Designing a minibinder against a VRR-NUC domain-containing protein

The binder covers a largely hydrophobic surface of this VRR-NUC domain-containing protein, formed by strands, their adjoining loops and one side of a helix. The structures and effects described here are unverified model predictions, not measurements.

Target sequence: MARSSRLESGFQDRLIESLKALFPGCMVFKMDQIQGLPDLLILYGEKWASLECKRSATAKKRPNQDYYVEKMNDMSFSRFVCPENKEEVLNELQQAFQP

Starting binder: MAIKKFLKLVAKELGLSDKQYERLAEILGKSMGDYFEDYEDYDEDDDEKEVMMDLMISFAEEFQNNPELREILKEIKNQ

Co-folded model of the target and the binder:
Amino acid sequence: MARSSRLESGFQDRLIESLKALFPGCMVFKMDQIQGLPDLLILYGEKWASLECKRSATAKKRPNQDYYVEKMNDMSFSRFVCPENKEEVLNELQQAFQP
Amino acid sequence: MAIKKFLKLVAKELGLSDKQYERLAEILGKSMGDYFEDYEDYDEDDDEKEVMMDLMISFAEEFQNNPELREILKEIKNQ
């Protein structure tokens, strides 16, 4: 049985709902059950983004997570997201997803 | 195999039929073929996490850069 992060599960589901409301027609790939991948990959228009969900702003970040989030943000858009920064991250993503 | 796991992830999330899966795999094989073939020879231990990440990034970049892939995904999404 693939192990999900129960600490992030409820927040992640609400985040997905917000993404679909903000970006009609987007595709959201939920990858949290595969170790090593970001929790979410979002495809919208001709652009993509990834989000790594954390339970809080003070939650620990593994070194590999920092590296890949920074790498993906250099390529497109990638963020750690938690309840405390959700609105800020979504505003930034909305700007990044504009044509 | 990481390649098979990645394709199953995409197929599961999109709810693909077997025919849609084969169509997607064919298109990705045309546009990402070197990545898929090179990665079939890797070991499945700790390297798998890095391979999975590289495949996900390559898929996302292909989506950004390949209108044929975008059209197929849009067609599948609308079913």
């Amino acid at each position: 049985m693939a192990r999900s992060s129960r600490l992030e599960s409820g927040f992640q589901d609400r985040l997905i709902e917000s993404l679909k409301a903000l970006f009609p027609g987007c595709m959201v790939f939920k990858m949290d059950q595969i170790q090593g991948l970001p929790d979410l990959l979002i495809l919208y228009g001709e652009k993509w983004a990834s989000l790594e969900c954390k339970r809080s702003a003070t939650a620990k970040k593994r070194p590999n997570q920092d590296y890949y989030v920074e790498k993906m943000n250099d390529m497109s858009f990638s963020r750690f997201v938690c309840p405390e920064n959700k609105e800020e991250v979504l505003n930034e993503l909305q700007q990044a997803f504009q044509p | 195999m990481a390649i098979k796991k990645f394709l199953k992830l995409v197929a599961k999330e999109l709810g693909l039929s077997d025919k849609q899966y084969e169509r997607l795999a064919e298109i990705l094989g045309k546009s990402m073929g070197d990545y898929f073939e090179d990665y079939e020879d890797y070991d499945e231990d700790d390297d798998e996490k890095e391979v999975m990440m590289d495949l996900m990034i390559s898929f996302a970049e292909e989506f950004q850069n390949n209108p044929e892939l975008r059209e197929i995904l849009k067609e599948i999404k609308n079913q």

Each trial mutates the parent, the best design so far. Mutations and numbered helices always belong to the binder.

Trial 1 is p.Glu13Asp/p.Phe59Asp. Glu13 (helix 1) and Phe59 (helix 3) both touch target Phe29, and Phe59 also meets target Leu41 and Leu43. In this variant, the predicted interaction is greatly weakened. The model cannot place the binder reliably, plausibly because a carboxylate suits this greasy patch poorly.

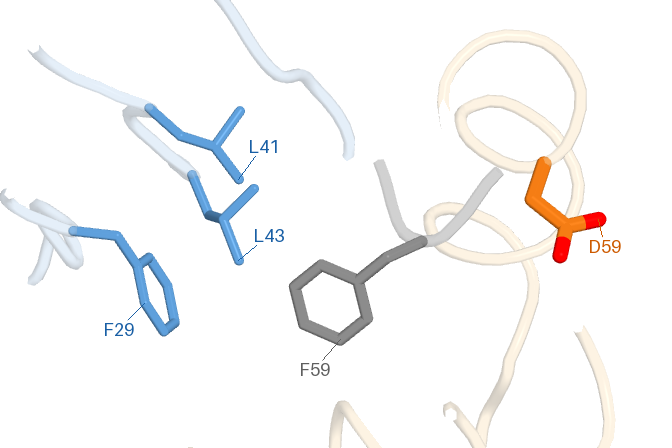
p.Phe59Asp overlaid on the parent's pose near target Phe29, Leu41 and Leu43, with the old side chain gray, the new orange and the target blue. Here and below, any dashes link polar atoms that lie close in one sampled model; a bond that most other predictions lack is treated as absent in the text.

Trial 2 is p.Lys12Tyr/p.Phe63Met. Lys12 (helix 1) grazes target Gln33, while Phe63 (helix 3) covers target Leu43 and Gly45 through Lys47. The change sharply decreases predicted affinity. Tyr12 finds no stable partner and Met63 retains only Leu43, suggesting that the loop prefers a broad ring.

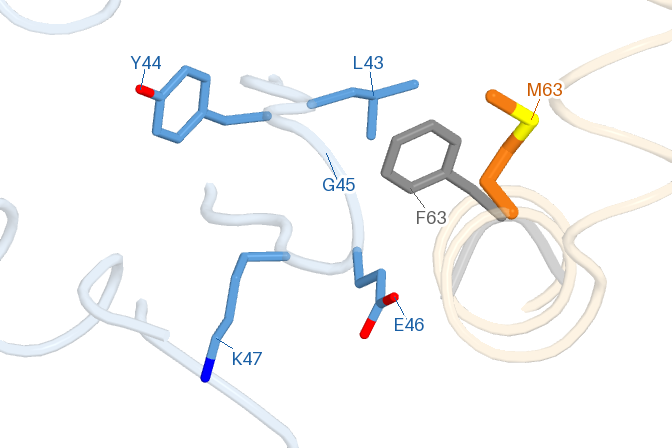
p.Phe63Met beside target Leu43 through Lys47.

Trial 3 is p.Met52Ile/p.Leu73Phe. Met52 (helix 3) rests against target Ile34 and Leu37, and Leu73 (helix 4) against target Met27. In silico, the pair should lower affinity. Phe73 adds target Leu43, but Ile52 hardly reaches its partners, perhaps because it is shorter and branched.

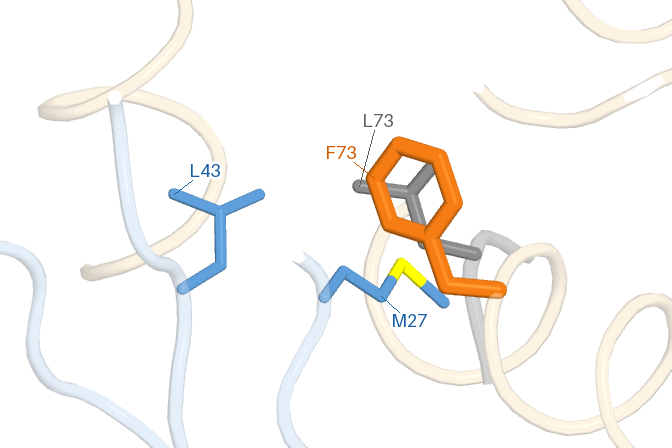
p.Leu73Phe with target Met27 and Leu43.

Trial 4 is p.Glu50Ala/p.Glu61Gln, both in helix 3. Glu50 brushes target Tyr68, and Glu61 hydrogen-bonds to target Trp48 and touches target Met75. The modelled interaction is roughly preserved, and the parent stays. Gln61 keeps both contacts, so the charge seems dispensable.

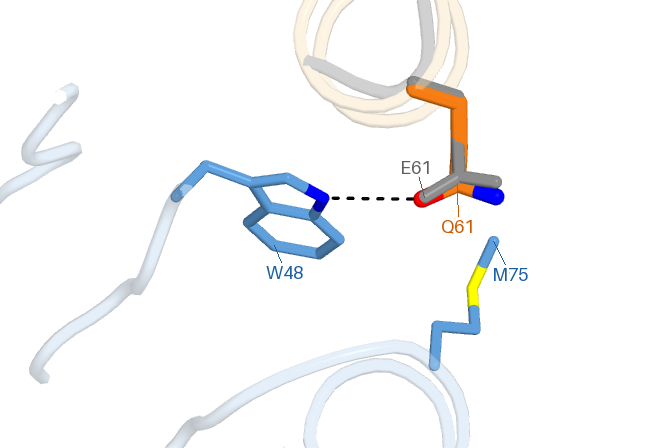
p.Glu61Gln with target Trp48 and Met75.

Trial 5 is p.Met56Asn/p.Gln64Ile, both in helix 3. Met56 nestles among target Met31, Leu37, Pro38 and Leu41, and Gln64 hydrogen-bonds to target Trp48. The change greatly decreases expected affinity. No dependable pose emerges; either a polar amide in the hydrophobic pocket or a lost hydrogen bond could be responsible.

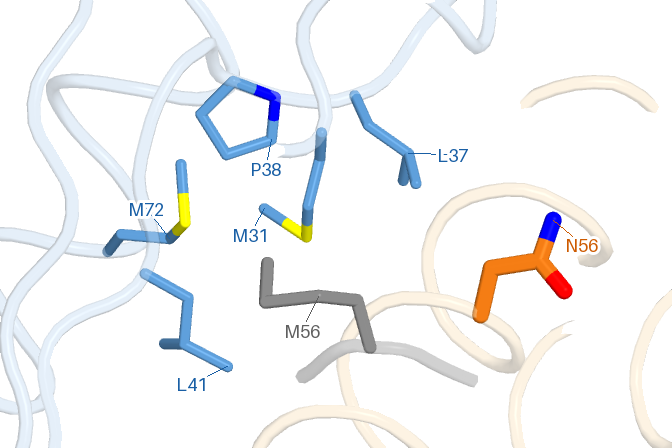
p.Met56Asn overlaid on the parent's pose among target Met31, Leu37, Pro38 and Leu41.

Trial 6 is p.Glu13Gln/p.Asp45Lys. Glu13 lies against target Phe29, while Asp45, in a binder loop, has no lasting target contact. In silico, these mutations should raise affinity, and the variant becomes the parent. Gln13 keeps Phe29 and hydrogen-bonds to the backbone of target Lys30. Its amide can donate a hydrogen bond, unlike a carboxylate, which may explain the gain. Lys45 stays unengaged, although its charge could contribute.

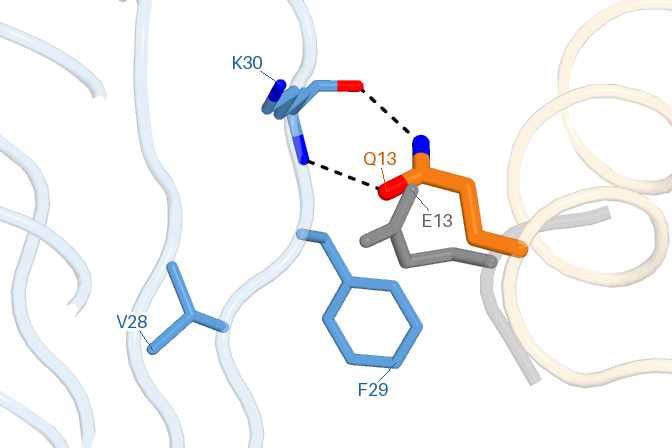
p.Glu13Gln beside target Val28, Phe29 and Lys30.

Trial 7 is p.Glu50Asp/p.Glu61Gln, replacing the glutamates that skim target Tyr68 and bond to target Trp48, respectively. The predicted interaction is about unchanged, so neither is kept. Gln61 again holds its contacts, and Asp50 forms a hydrogen bond to Tyr68 that apparently adds little.

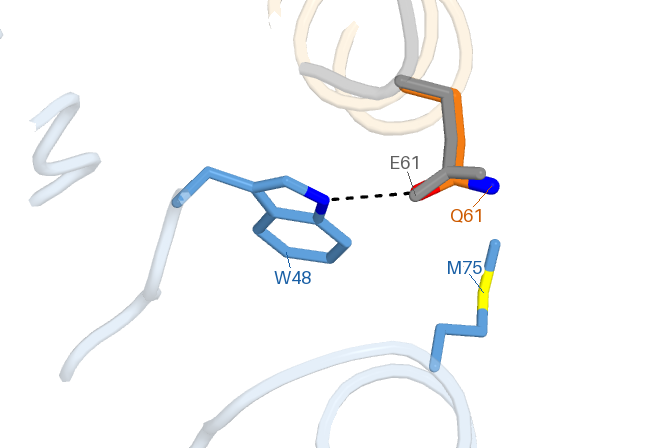
p.Glu61Gln next to target Trp48 and Met75.

Trial 8 is p.Leu9Met/p.Arg70Leu. Leu9 (helix 1) contacts target Met31 and Ile34, and Arg70 (helix 4) forms a salt bridge with target Glu46. The change steeply decreases computed affinity. Met9 keeps both partners but Leu70 has none, making the lost salt bridge the likelier cause.

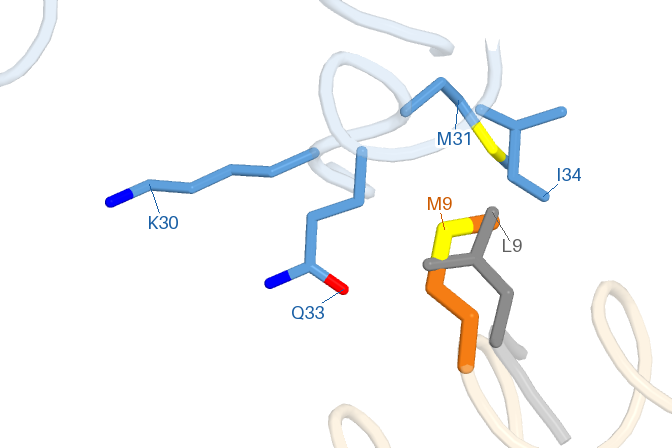
p.Leu9Met near target Met31 and Ile34.

Trial 9 is p.Phe6Tyr/p.Phe59Leu. Phe6 (helix 1) lightly touches target Met31, and Phe59 sits on target Leu41 and Leu43. In silico, the pair should lower affinity substantially. Neither new residue holds a contact, and binder Val10 and Gln13 lose target Phe29, so helix 1 may have shifted.

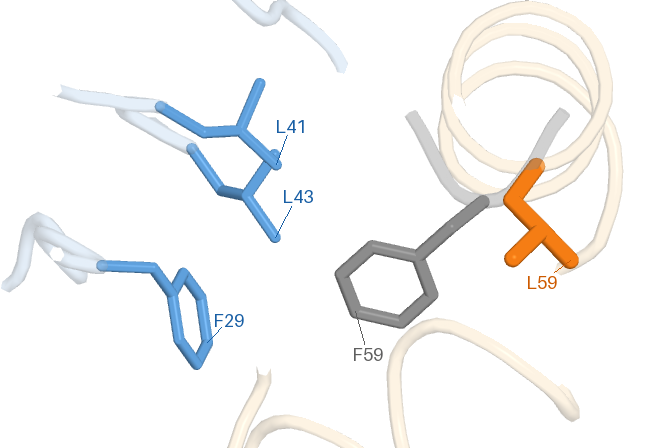
p.Phe59Leu with target Phe29, Leu41 and Leu43.

Trial 10 is p.Leu14Trp/p.Met52Phe. In this parent, Leu14 (helix 1) meets target Met27 and Phe29, and Met52 meets target Ile34. The modelled interaction is weakened. Trp14 gains a hydrogen bond to the backbone of target Val28 and Phe52 reaches target Leu37, but binder Leu9 loses target Met31. The larger rings may disturb neighboring packing.

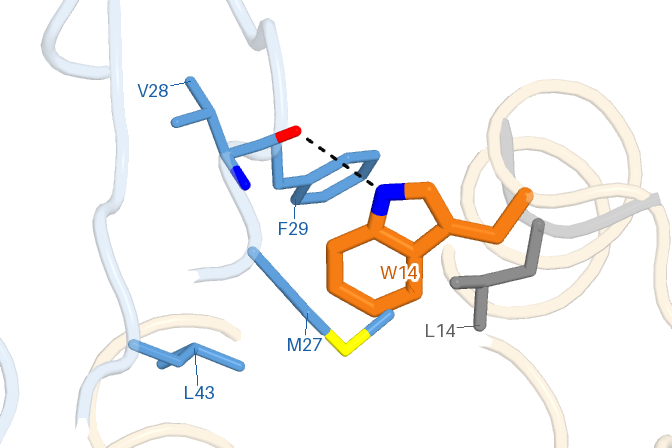
p.Leu14Trp beside target Met27, Val28 and Phe29.

Trial 11 is p.Met52Ile/p.Glu61Val, altering the contact with target Ile34 and the hydrogen bond to target Trp48. The change decreases predicted affinity. Ile52 still reaches Ile34, but Val61 cannot form that bond, a likely cost. Branching close to the backbone also tends to suit helices poorly.

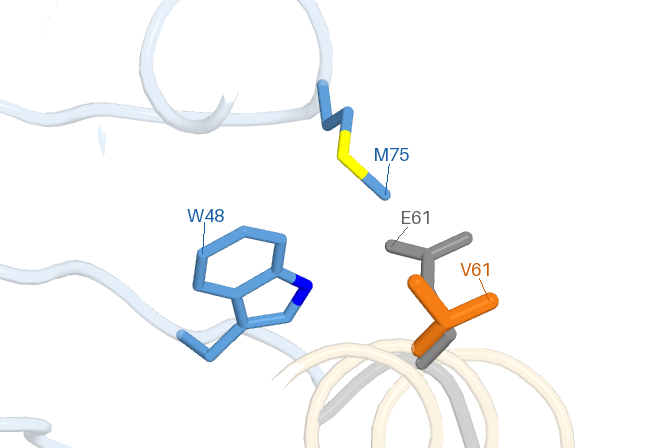
p.Glu61Val with target Trp48 and Met75.

Trial 12 is p.Lys49Gly/p.Glu50Gln. Lys49 (helix 3) leans on target Gln35, and Glu50 grazes target Tyr68. In silico, affinity should hardly change, and the parent stays. Both replacements make only faint contact, suggesting that this part of the helix contributes little.

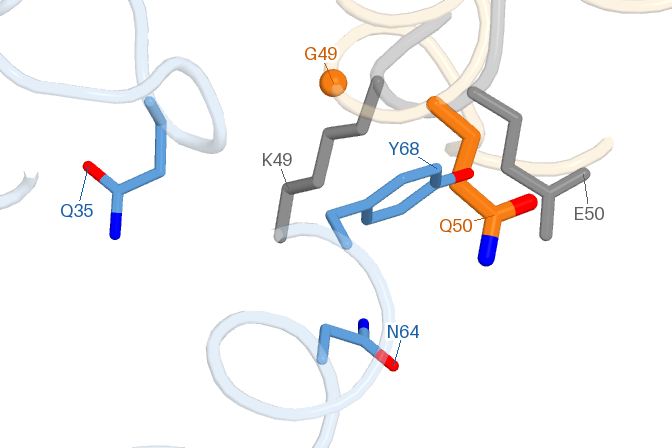
p.Lys49Gly/p.Glu50Gln near target Gln35, Asn64 and Tyr68.

Trial 13 is p.Phe59Ile/p.Phe63Tyr. Phe59 covers target Leu41 and Leu43, and Phe63 spans target Leu43 and Gly45 through Lys47. The predicted interaction is strengthened, making this the new parent. Tyr63 keeps a ring against the loop and hydrogen-bonds to the backbone of Gly45, probably through its hydroxyl. Ile59 makes no persistent contact, while binder Asp54 gains a hydrogen bond to target Tyr68. Tyrosine offers a plausible explanation, but neither mutation is tested alone.

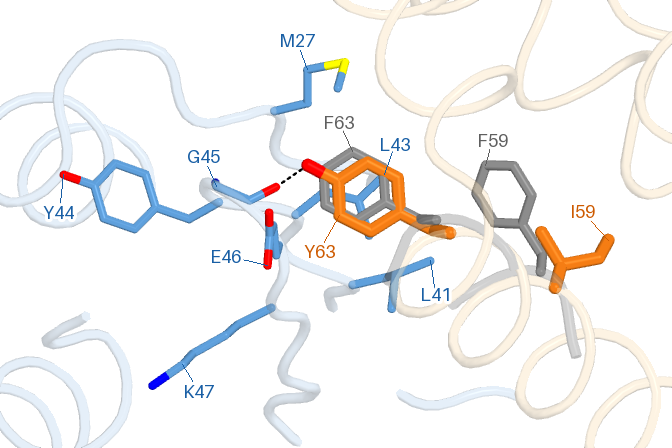
p.Phe59Ile/p.Phe63Tyr with target Leu41 and Leu43 through Lys47.

Trial 14 is p.Glu50Met/p.Leu73Val. Glu50 brushes target Tyr68, and Leu73 contacts target Met27. The change decreases expected affinity. Both replacements keep those contacts, which leaves the loss unexplained.

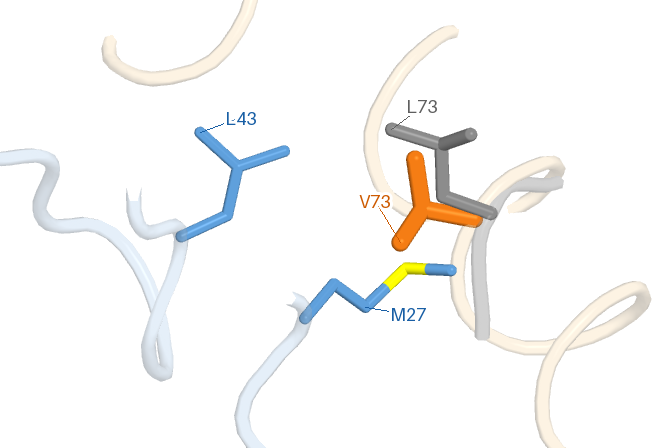
p.Leu73Val with target Met27 and Leu43.

Trial 15 is p.Leu14Val/p.Lys49Thr. Leu14 rests on target Phe29, and Lys49 on target Gln35 and Gly36. In silico, the pair should lower affinity. Both shorter side chains only skim their partners. Since position 49 tolerates glycine, the loosened contact with Phe29 seems the likelier cause.

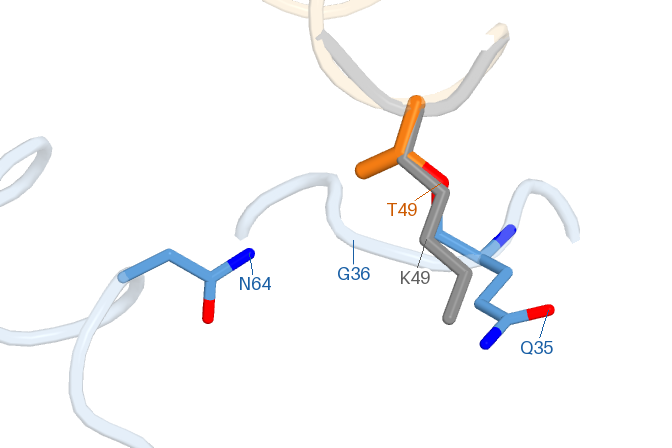
p.Lys49Thr near target Gln35 and Gly36.

Trial 16 is p.Lys49Glu/p.Ala60Ser. Lys49 lies along target Gln35 and Gly36, and Ala60 (helix 3) against target Trp48. The modelled interaction is essentially preserved, and neither mutation is kept. Glu49 adds a hydrogen bond to Gln35 without evident benefit, and Ser60 seems small enough to fit beside Trp48.

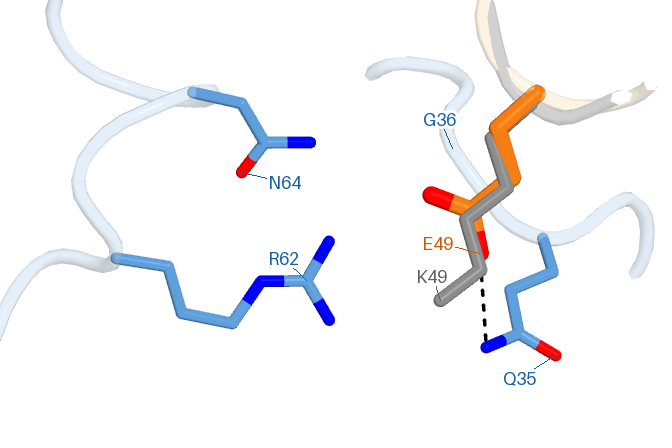
p.Lys49Glu near target Gln35, Gly36 and Arg62.

The best design overall comes from trial 13 and carries p.Glu13Gln/p.Asp45Lys/p.Phe59Ile/p.Phe63Tyr. It is predicted to bind far better than the starting design, with a confidently modelled interface.

Final binder: MAIKKFLKLVAKQLGLSDKQYERLAEILGKSMGDYFEDYEDYDEKDDEKEVMMDLMISIAEEYQNNPELREILKEIKNQ

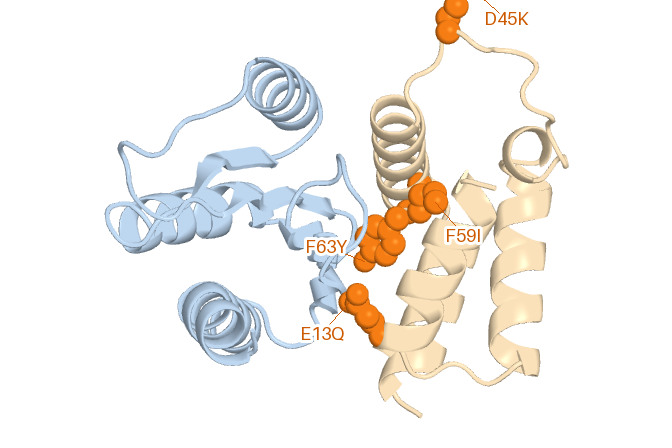
The final complex, with the target pale blue, the binder pale orange and the mutated side chains as orange spheres.

Because the mutations come in pairs, preferences at single positions are inferences. The predictions favor a hydrophobic center, with binder Met52, Met53, Met56 and Ile57 spread across the target's Ile34, Leu37, Pro38, Tyr68 and Met72. Binder Leu9, Val10 and Leu14 cover target Met31 and Phe29, and binder Leu73 covers target Met27.

Around this center, the predictions favor well-placed polar groups: glutamine at binder position 13 and tyrosine at 63 for the target backbone, glutamate or glutamine at 61 and glutamine at 64 for target Trp48, and arginine at 70 for target Glu46. Binder positions 49 and 50 accept several side chains, and 60 accepts alanine or serine.

The predictions argue against polar replacements at binder positions 56 and 59, against losing the ring at 63 or the salt bridge at 70, and against reshaping 14, 52 or 73. Position 59 needs caution, since isoleucine appears in a favored pair and leucine in a strongly disfavored one.